Designing a minibinder against a GINS subunit domain

The target is a GINS subunit domain-containing protein from the TACK group of archaea. Its binding site runs along a helix near the N terminus and takes in a loop and parts of neighbouring helices. The binder has 64 residues, folded as two helices joined by a loop. All structures and binding effects here are computed, not measured.

Target sequence: MDKNKSNSEIELLKRLVKFQLVEVVTNVNLDPIKTATFSLDRKIRDSKIKVPLWLAEELLKDGKVRVSESLFSWLNQVLWKEKAKFDKKGASISKQDDKFYPNIFLIEAALKYDKTLGFDENTITNVKNLIRLIINKRVEAIVRMAESGDTRLFDKLTPEEKVLYKNIRNILENWMEFTGVEEL

Starting binder, the initial running best: MSESSRKLRERLQEQYDEVAADVEELREEVRRAGRPDPQAEMLIDIAERLLRQMQEDMIELERQ

Substitutions are always in the binder, and each variant is built on the running best.

The first variant, E to M at position 25, is predicted to bind as well as the start. Both side chains only graze target S8 from the first helix, so probably little is at stake. E stays.

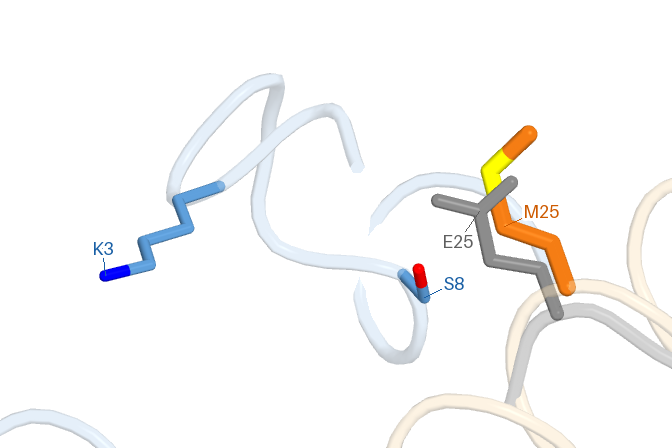
E to M at position 25 near target K3 and S8, with the old side chain gray, the new one orange and target residues blue. Throughout, dashed lines are the polar contacts of just the one model drawn; the text follows the consensus of the predictions, so the two can differ.

Carrying D to Q at position 57, the binder is greatly impaired in predicted binding. This second-helix aspartate hydrogen-bonds to T35 and T37 in the target loop and to the backbone of A36 and T37. Glutamine merely rests against target T35, which binder L61 no longer touches. The lost hydrogen bonds are the likely cost.

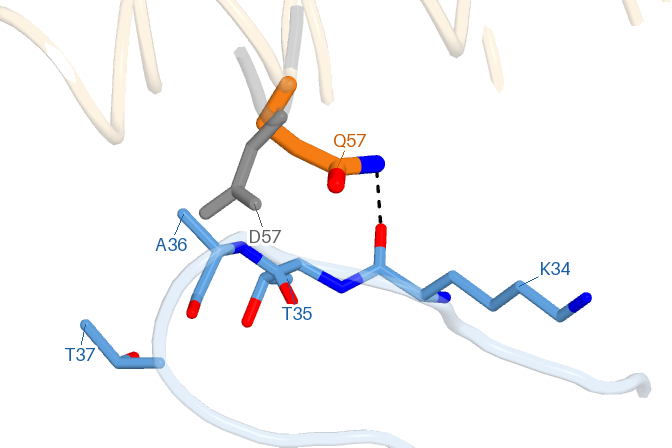
D to Q at position 57, with target K34 through T37.

The binder is altered by L to V at position 43, and its modelled grip loosens. This second-helix residue trades contact with target E9 for L12. The shorter, beta-branched valine may fill the space less well, and it is less favorable in helices.

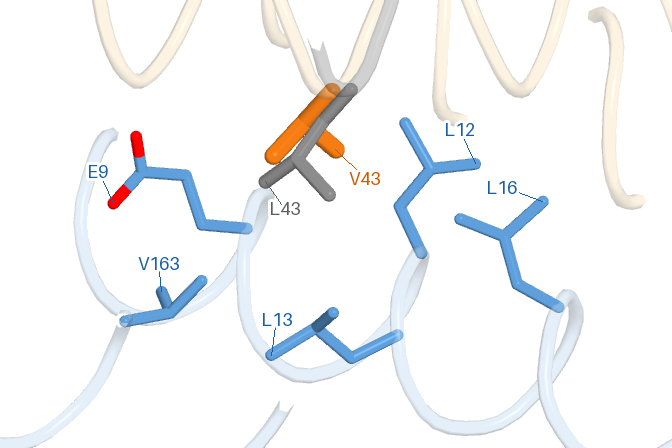
L to V at position 43, with target E9, L12 and L16.

As a variant of the running best, L to W at position 50 is a weaker predicted binder. Tryptophan keeps leucine's contact with target F19 and also reaches T37. The added contact does not explain the loss, though the bulky ring may fit awkwardly.

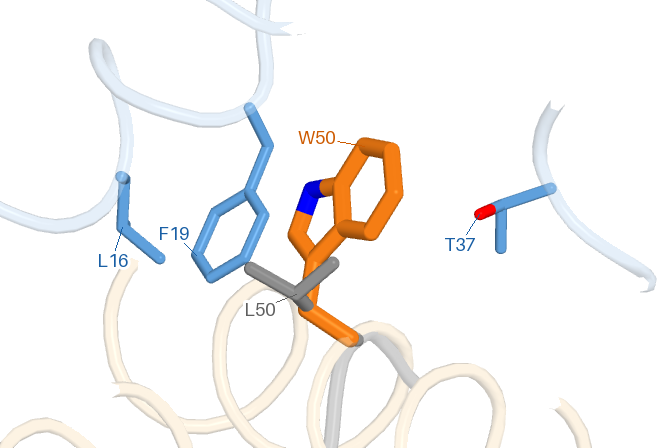
L to W at position 50, with target L16, F19 and T37.

With L to V at position 26, computed binding is unchanged. Valine still lies against target S8 and E9 and adds L12, suggesting that a smaller nonpolar group suffices here. L stays.

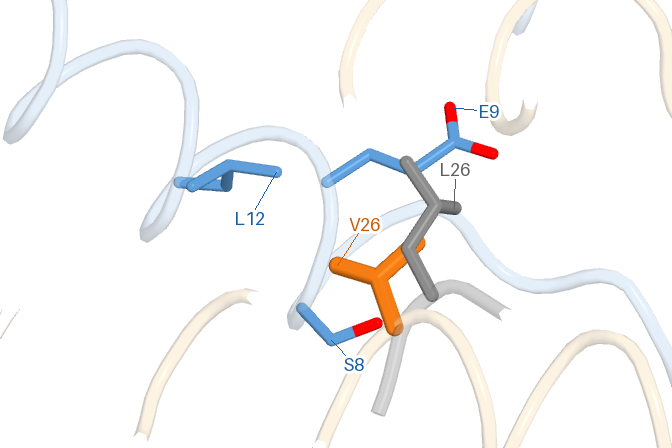
L to V at position 26, with target S8, E9 and L12.

Changing A to N at position 40 loosens the predicted grip. Alanine, early in the second helix, only brushes target E9. Asparagine hydrogen-bonds to that glutamate, but binder Q39 loses its own bond to it, so the new interaction may displace a better one.

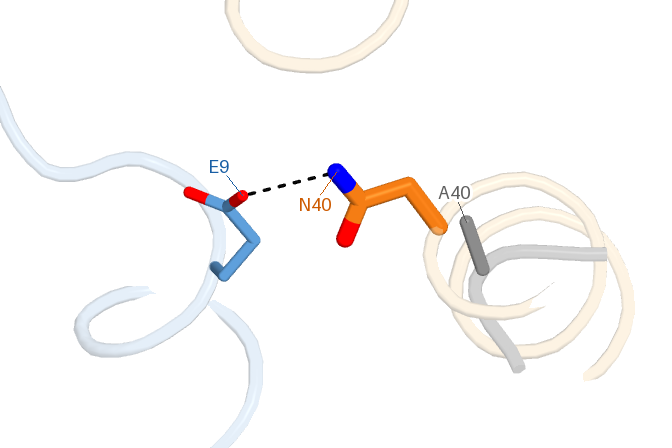
A to N at position 40, with target E9.

The variant with L to A at position 50 is expected to bind more weakly. Alanine gives up target F19 and scarcely reaches L16. Taken with the tryptophan result, this suggests that the middle of the second helix needs a medium-sized hydrophobic group.

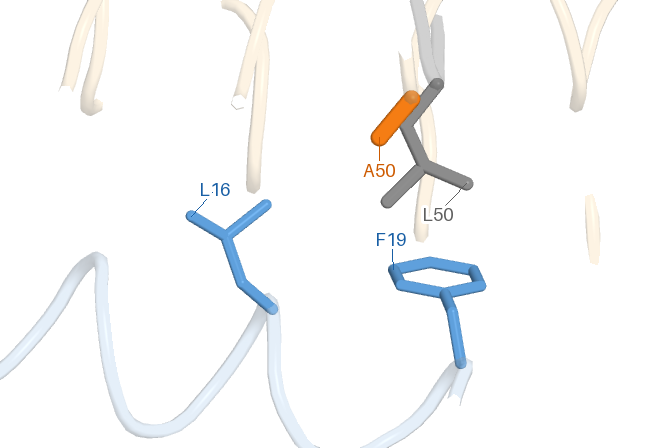
L to A at position 50, with target L16 and F19.

Carrying S to K at position 4, R to P at position 11 and D to T at position 57, the binder is severely impaired in modelled binding. Lysine gains a salt bridge to target D31, while proline removes the one to target E58 and may disrupt the first helix. Threonine keeps only part of aspartate's hydrogen bonding to the target loop. The effects cannot be separated.

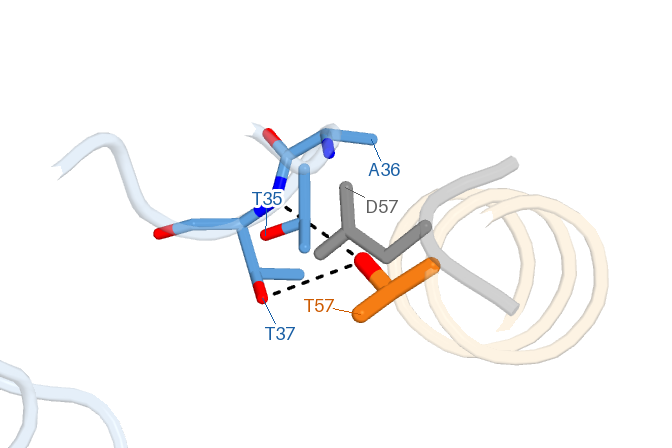
D to T at position 57, with target T35, A36 and T37.

The binder is altered by D to L at position 57, and its predicted grip loosens sharply. No reliable bound arrangement emerges, so new contacts cannot be read. Leucine's side chain cannot hydrogen-bond, which presumably leaves the target loop without its partner.

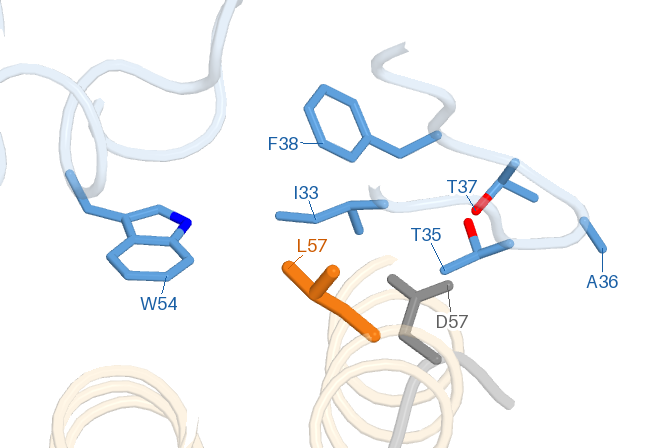
D to L at position 57, with target T35, A36 and T37.

As a variant of the running best, still the starting design, D to S at position 22 is a stronger predicted binder. Aspartate forms a salt bridge with target R15 but sits close to the negative E11. Serine drops both interactions and stays against target L12. Relief from repulsion plausibly outweighs the lost bridge, and the substitution is carried forward.

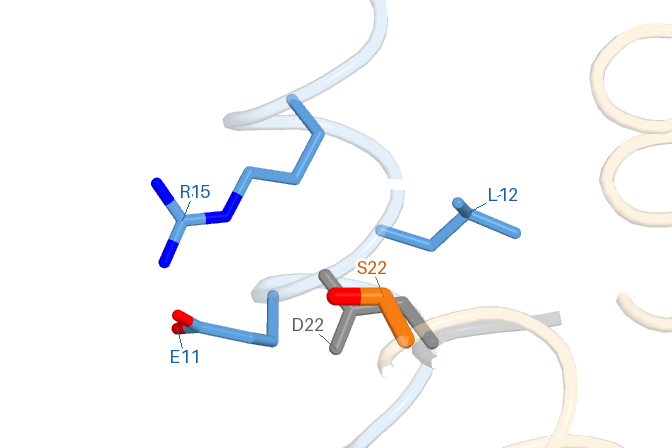
D to S at position 22, with target E11, L12 and R15.

With E to K at position 25, L to M at position 26 and R to E at position 35, computed binding is impaired. Lysine pairs with target E11, methionine adds contact with target L12, and the binder's loop loses a faint touch on target N174. These contacts do not account for the decline.

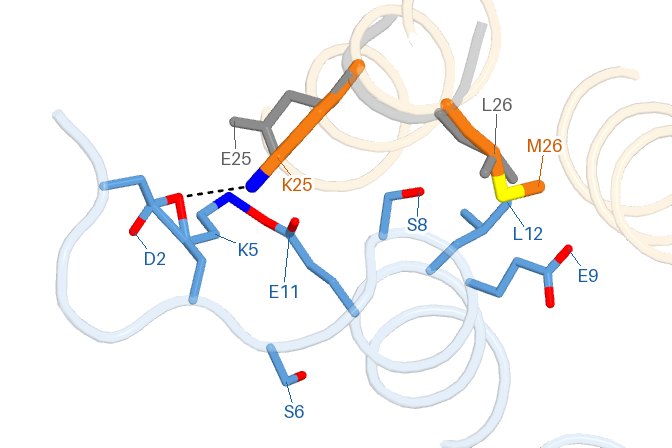
L to M at position 26 and E to K at position 25, with target S8, E9, E11 and L12.

The binder is altered by S to L at position 22, Q to F at position 39 and A to Y at position 47. Its expected grip is far looser, and it cannot be placed confidently. Previously the small serine and alanine sat against target L12, while glutamine hydrogen-bonded to target E9 and touched V163 and K166. Crowding is plausible, though no single substitution can be blamed.

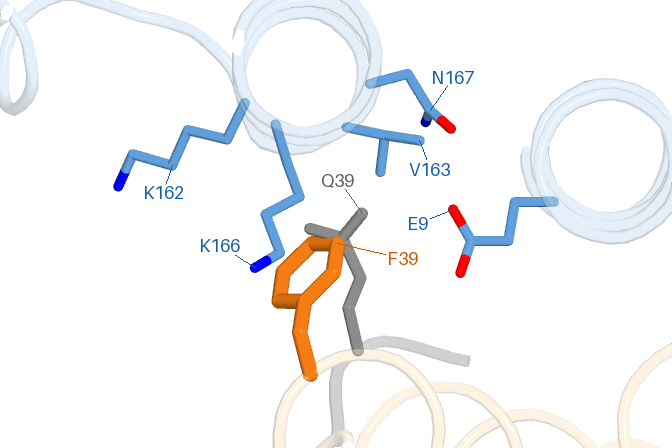
Q to F at position 39, with target E9, V163 and K166.

The variant combining Q to I at position 15, L to F at position 26 and R to M at position 35 is predicted to bind about equally well. Isoleucine adds contact with target F19 and phenylalanine with target L12, while methionine makes no lasting contact and binder Q39 loses its bond to target E9. Gains and losses may cancel, and none of these substitutions is kept.

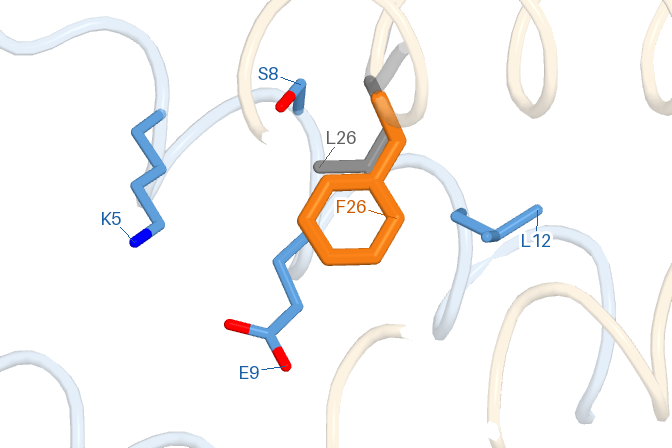
L to F at position 26, with target S8, E9 and L12.

Carrying A to G at position 40, I to K at position 44 and I to L at position 46, the binder is impaired in predicted binding. Glycine keeps the backbone hydrogen bond to target E9 but loses alanine's packing. Position 44 still skims target L12, and position 46 slips away from target L16. Poorer packing or a floppier second helix could be responsible.

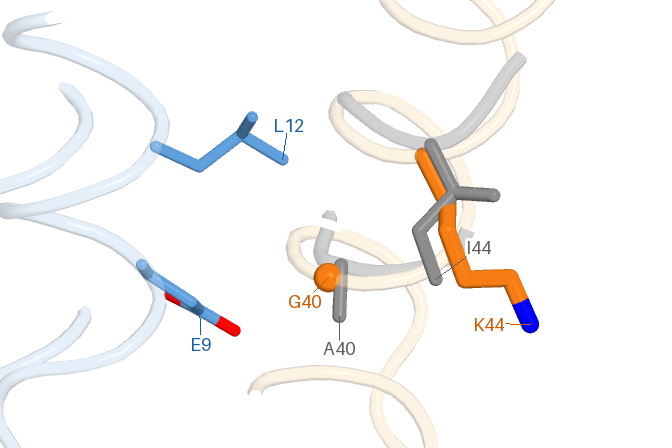
A to G at position 40 and I to K at position 44, with target E9 and L12.

Changing Q to L at position 15 tightens the modelled grip. In the running best, glutamine lies against target W54, whereas leucine contacts both W54 and F19. A nonpolar side chain probably suits this aromatic patch better. Binder D57 also regains a hydrogen bond to target T35. The leucine is kept alongside S22.

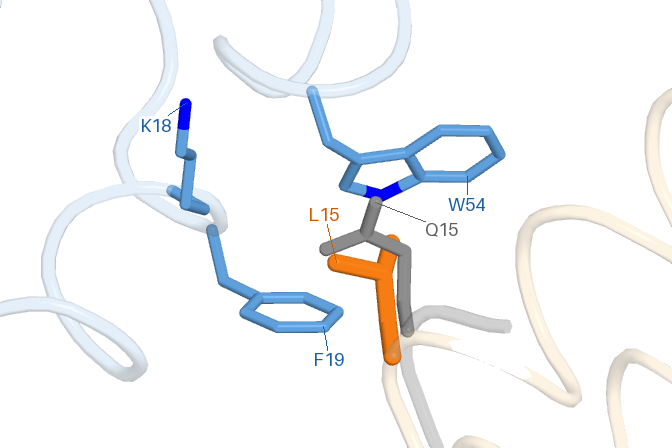
Q to L at position 15, with target K18, F19 and W54.

As a variant of this new running best, I to A at position 59 is an equally effective predicted binder. Neither residue has a steady contact with the target, which fits the outcome. I stays.

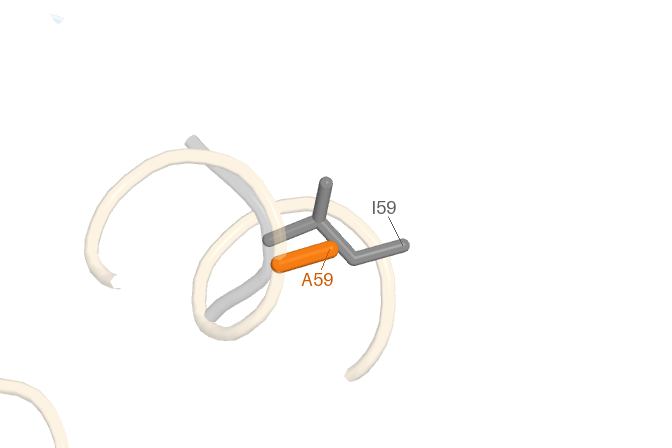
I to A at position 59, with no target residue near enough to draw.

With L to Y at position 26, expected binding is unchanged. Tyrosine adds target L12 to leucine's contacts with S8 and E9, but binder V19 and Q39 lose their packing against target R15 and V163, respectively. The exchange appears even, and L stays.

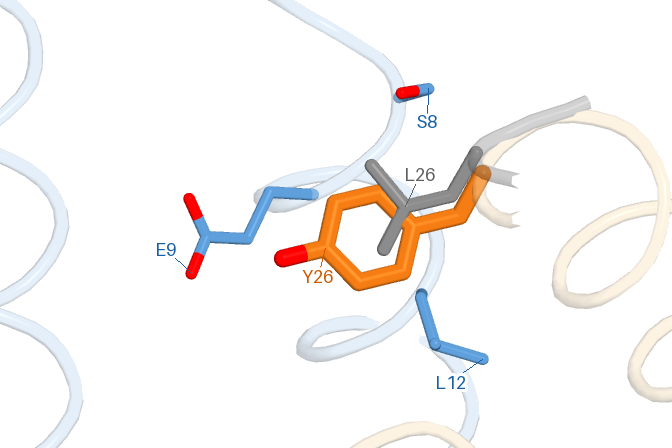
L to Y at position 26, with target S8, E9 and L12.

The binder is altered by E to D at position 29, Q to G at position 53 and M to I at position 54, and its predicted grip tightens. Aspartate keeps the hydrogen bond to target S8, settles against N4 and K5 and bonds to the K5 backbone, despite approaching the target's negative D2. Glycine largely releases target T37, and isoleucine preserves contact with target F19. The aspartate may help, but its effect is not isolated. All three are kept.

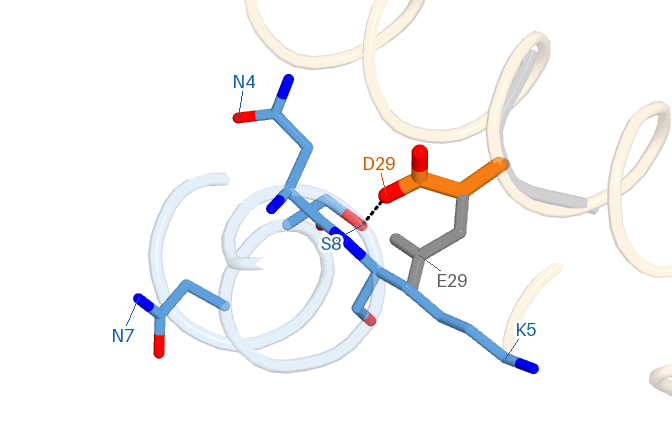
E to D at position 29, with target N4, K5 and S8.

This variant is the best overall. It differs from the start by L15, S22, D29, G53 and I54, and is predicted to bind far better, with a confidently modelled interface.

Final binder: MSESSRKLRERLQELYDEVAASVEELREDVRRAGRPDPQAEMLIDIAERLLRGIQEDMIELERQ

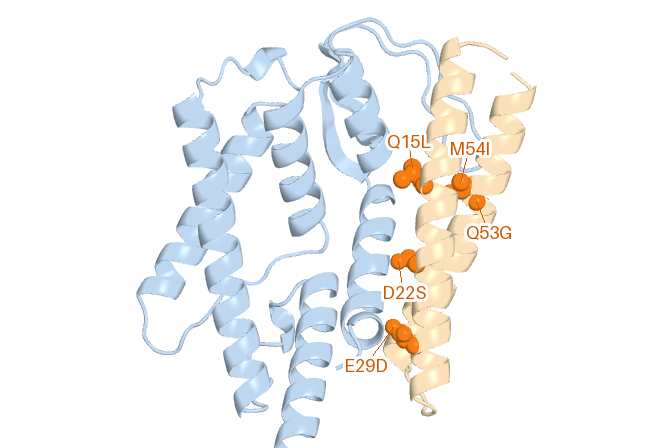
The final complex, with the target pale blue, the binder pale orange and side chains that differ from the start as orange spheres.

The predictions favor a binder with a hydrophobic centre and polar contacts at either end. Leucines at binder positions 15 and 50 cover the target's aromatic patch of F19 and W54, joined by nonpolar residues at 8, 12 and 54. Position 43 prefers leucine to valine. Aspartate at 57 holds the target loop, while D29, Q39 and A40 in the binder hydrogen-bond around target S8 and E9. Small, neutral serine suits position 22, between target E11 and L12, and position 26 tolerates side chains from valine to tyrosine.

The predictions argue most strongly against replacing binder D57. They also disfavor a much larger or smaller residue at 50, asparagine at 40 and a negative charge at 22. Proline at 11 and bulky groups at 22, 39 and 47 deserve caution, although that evidence comes only from combined substitutions.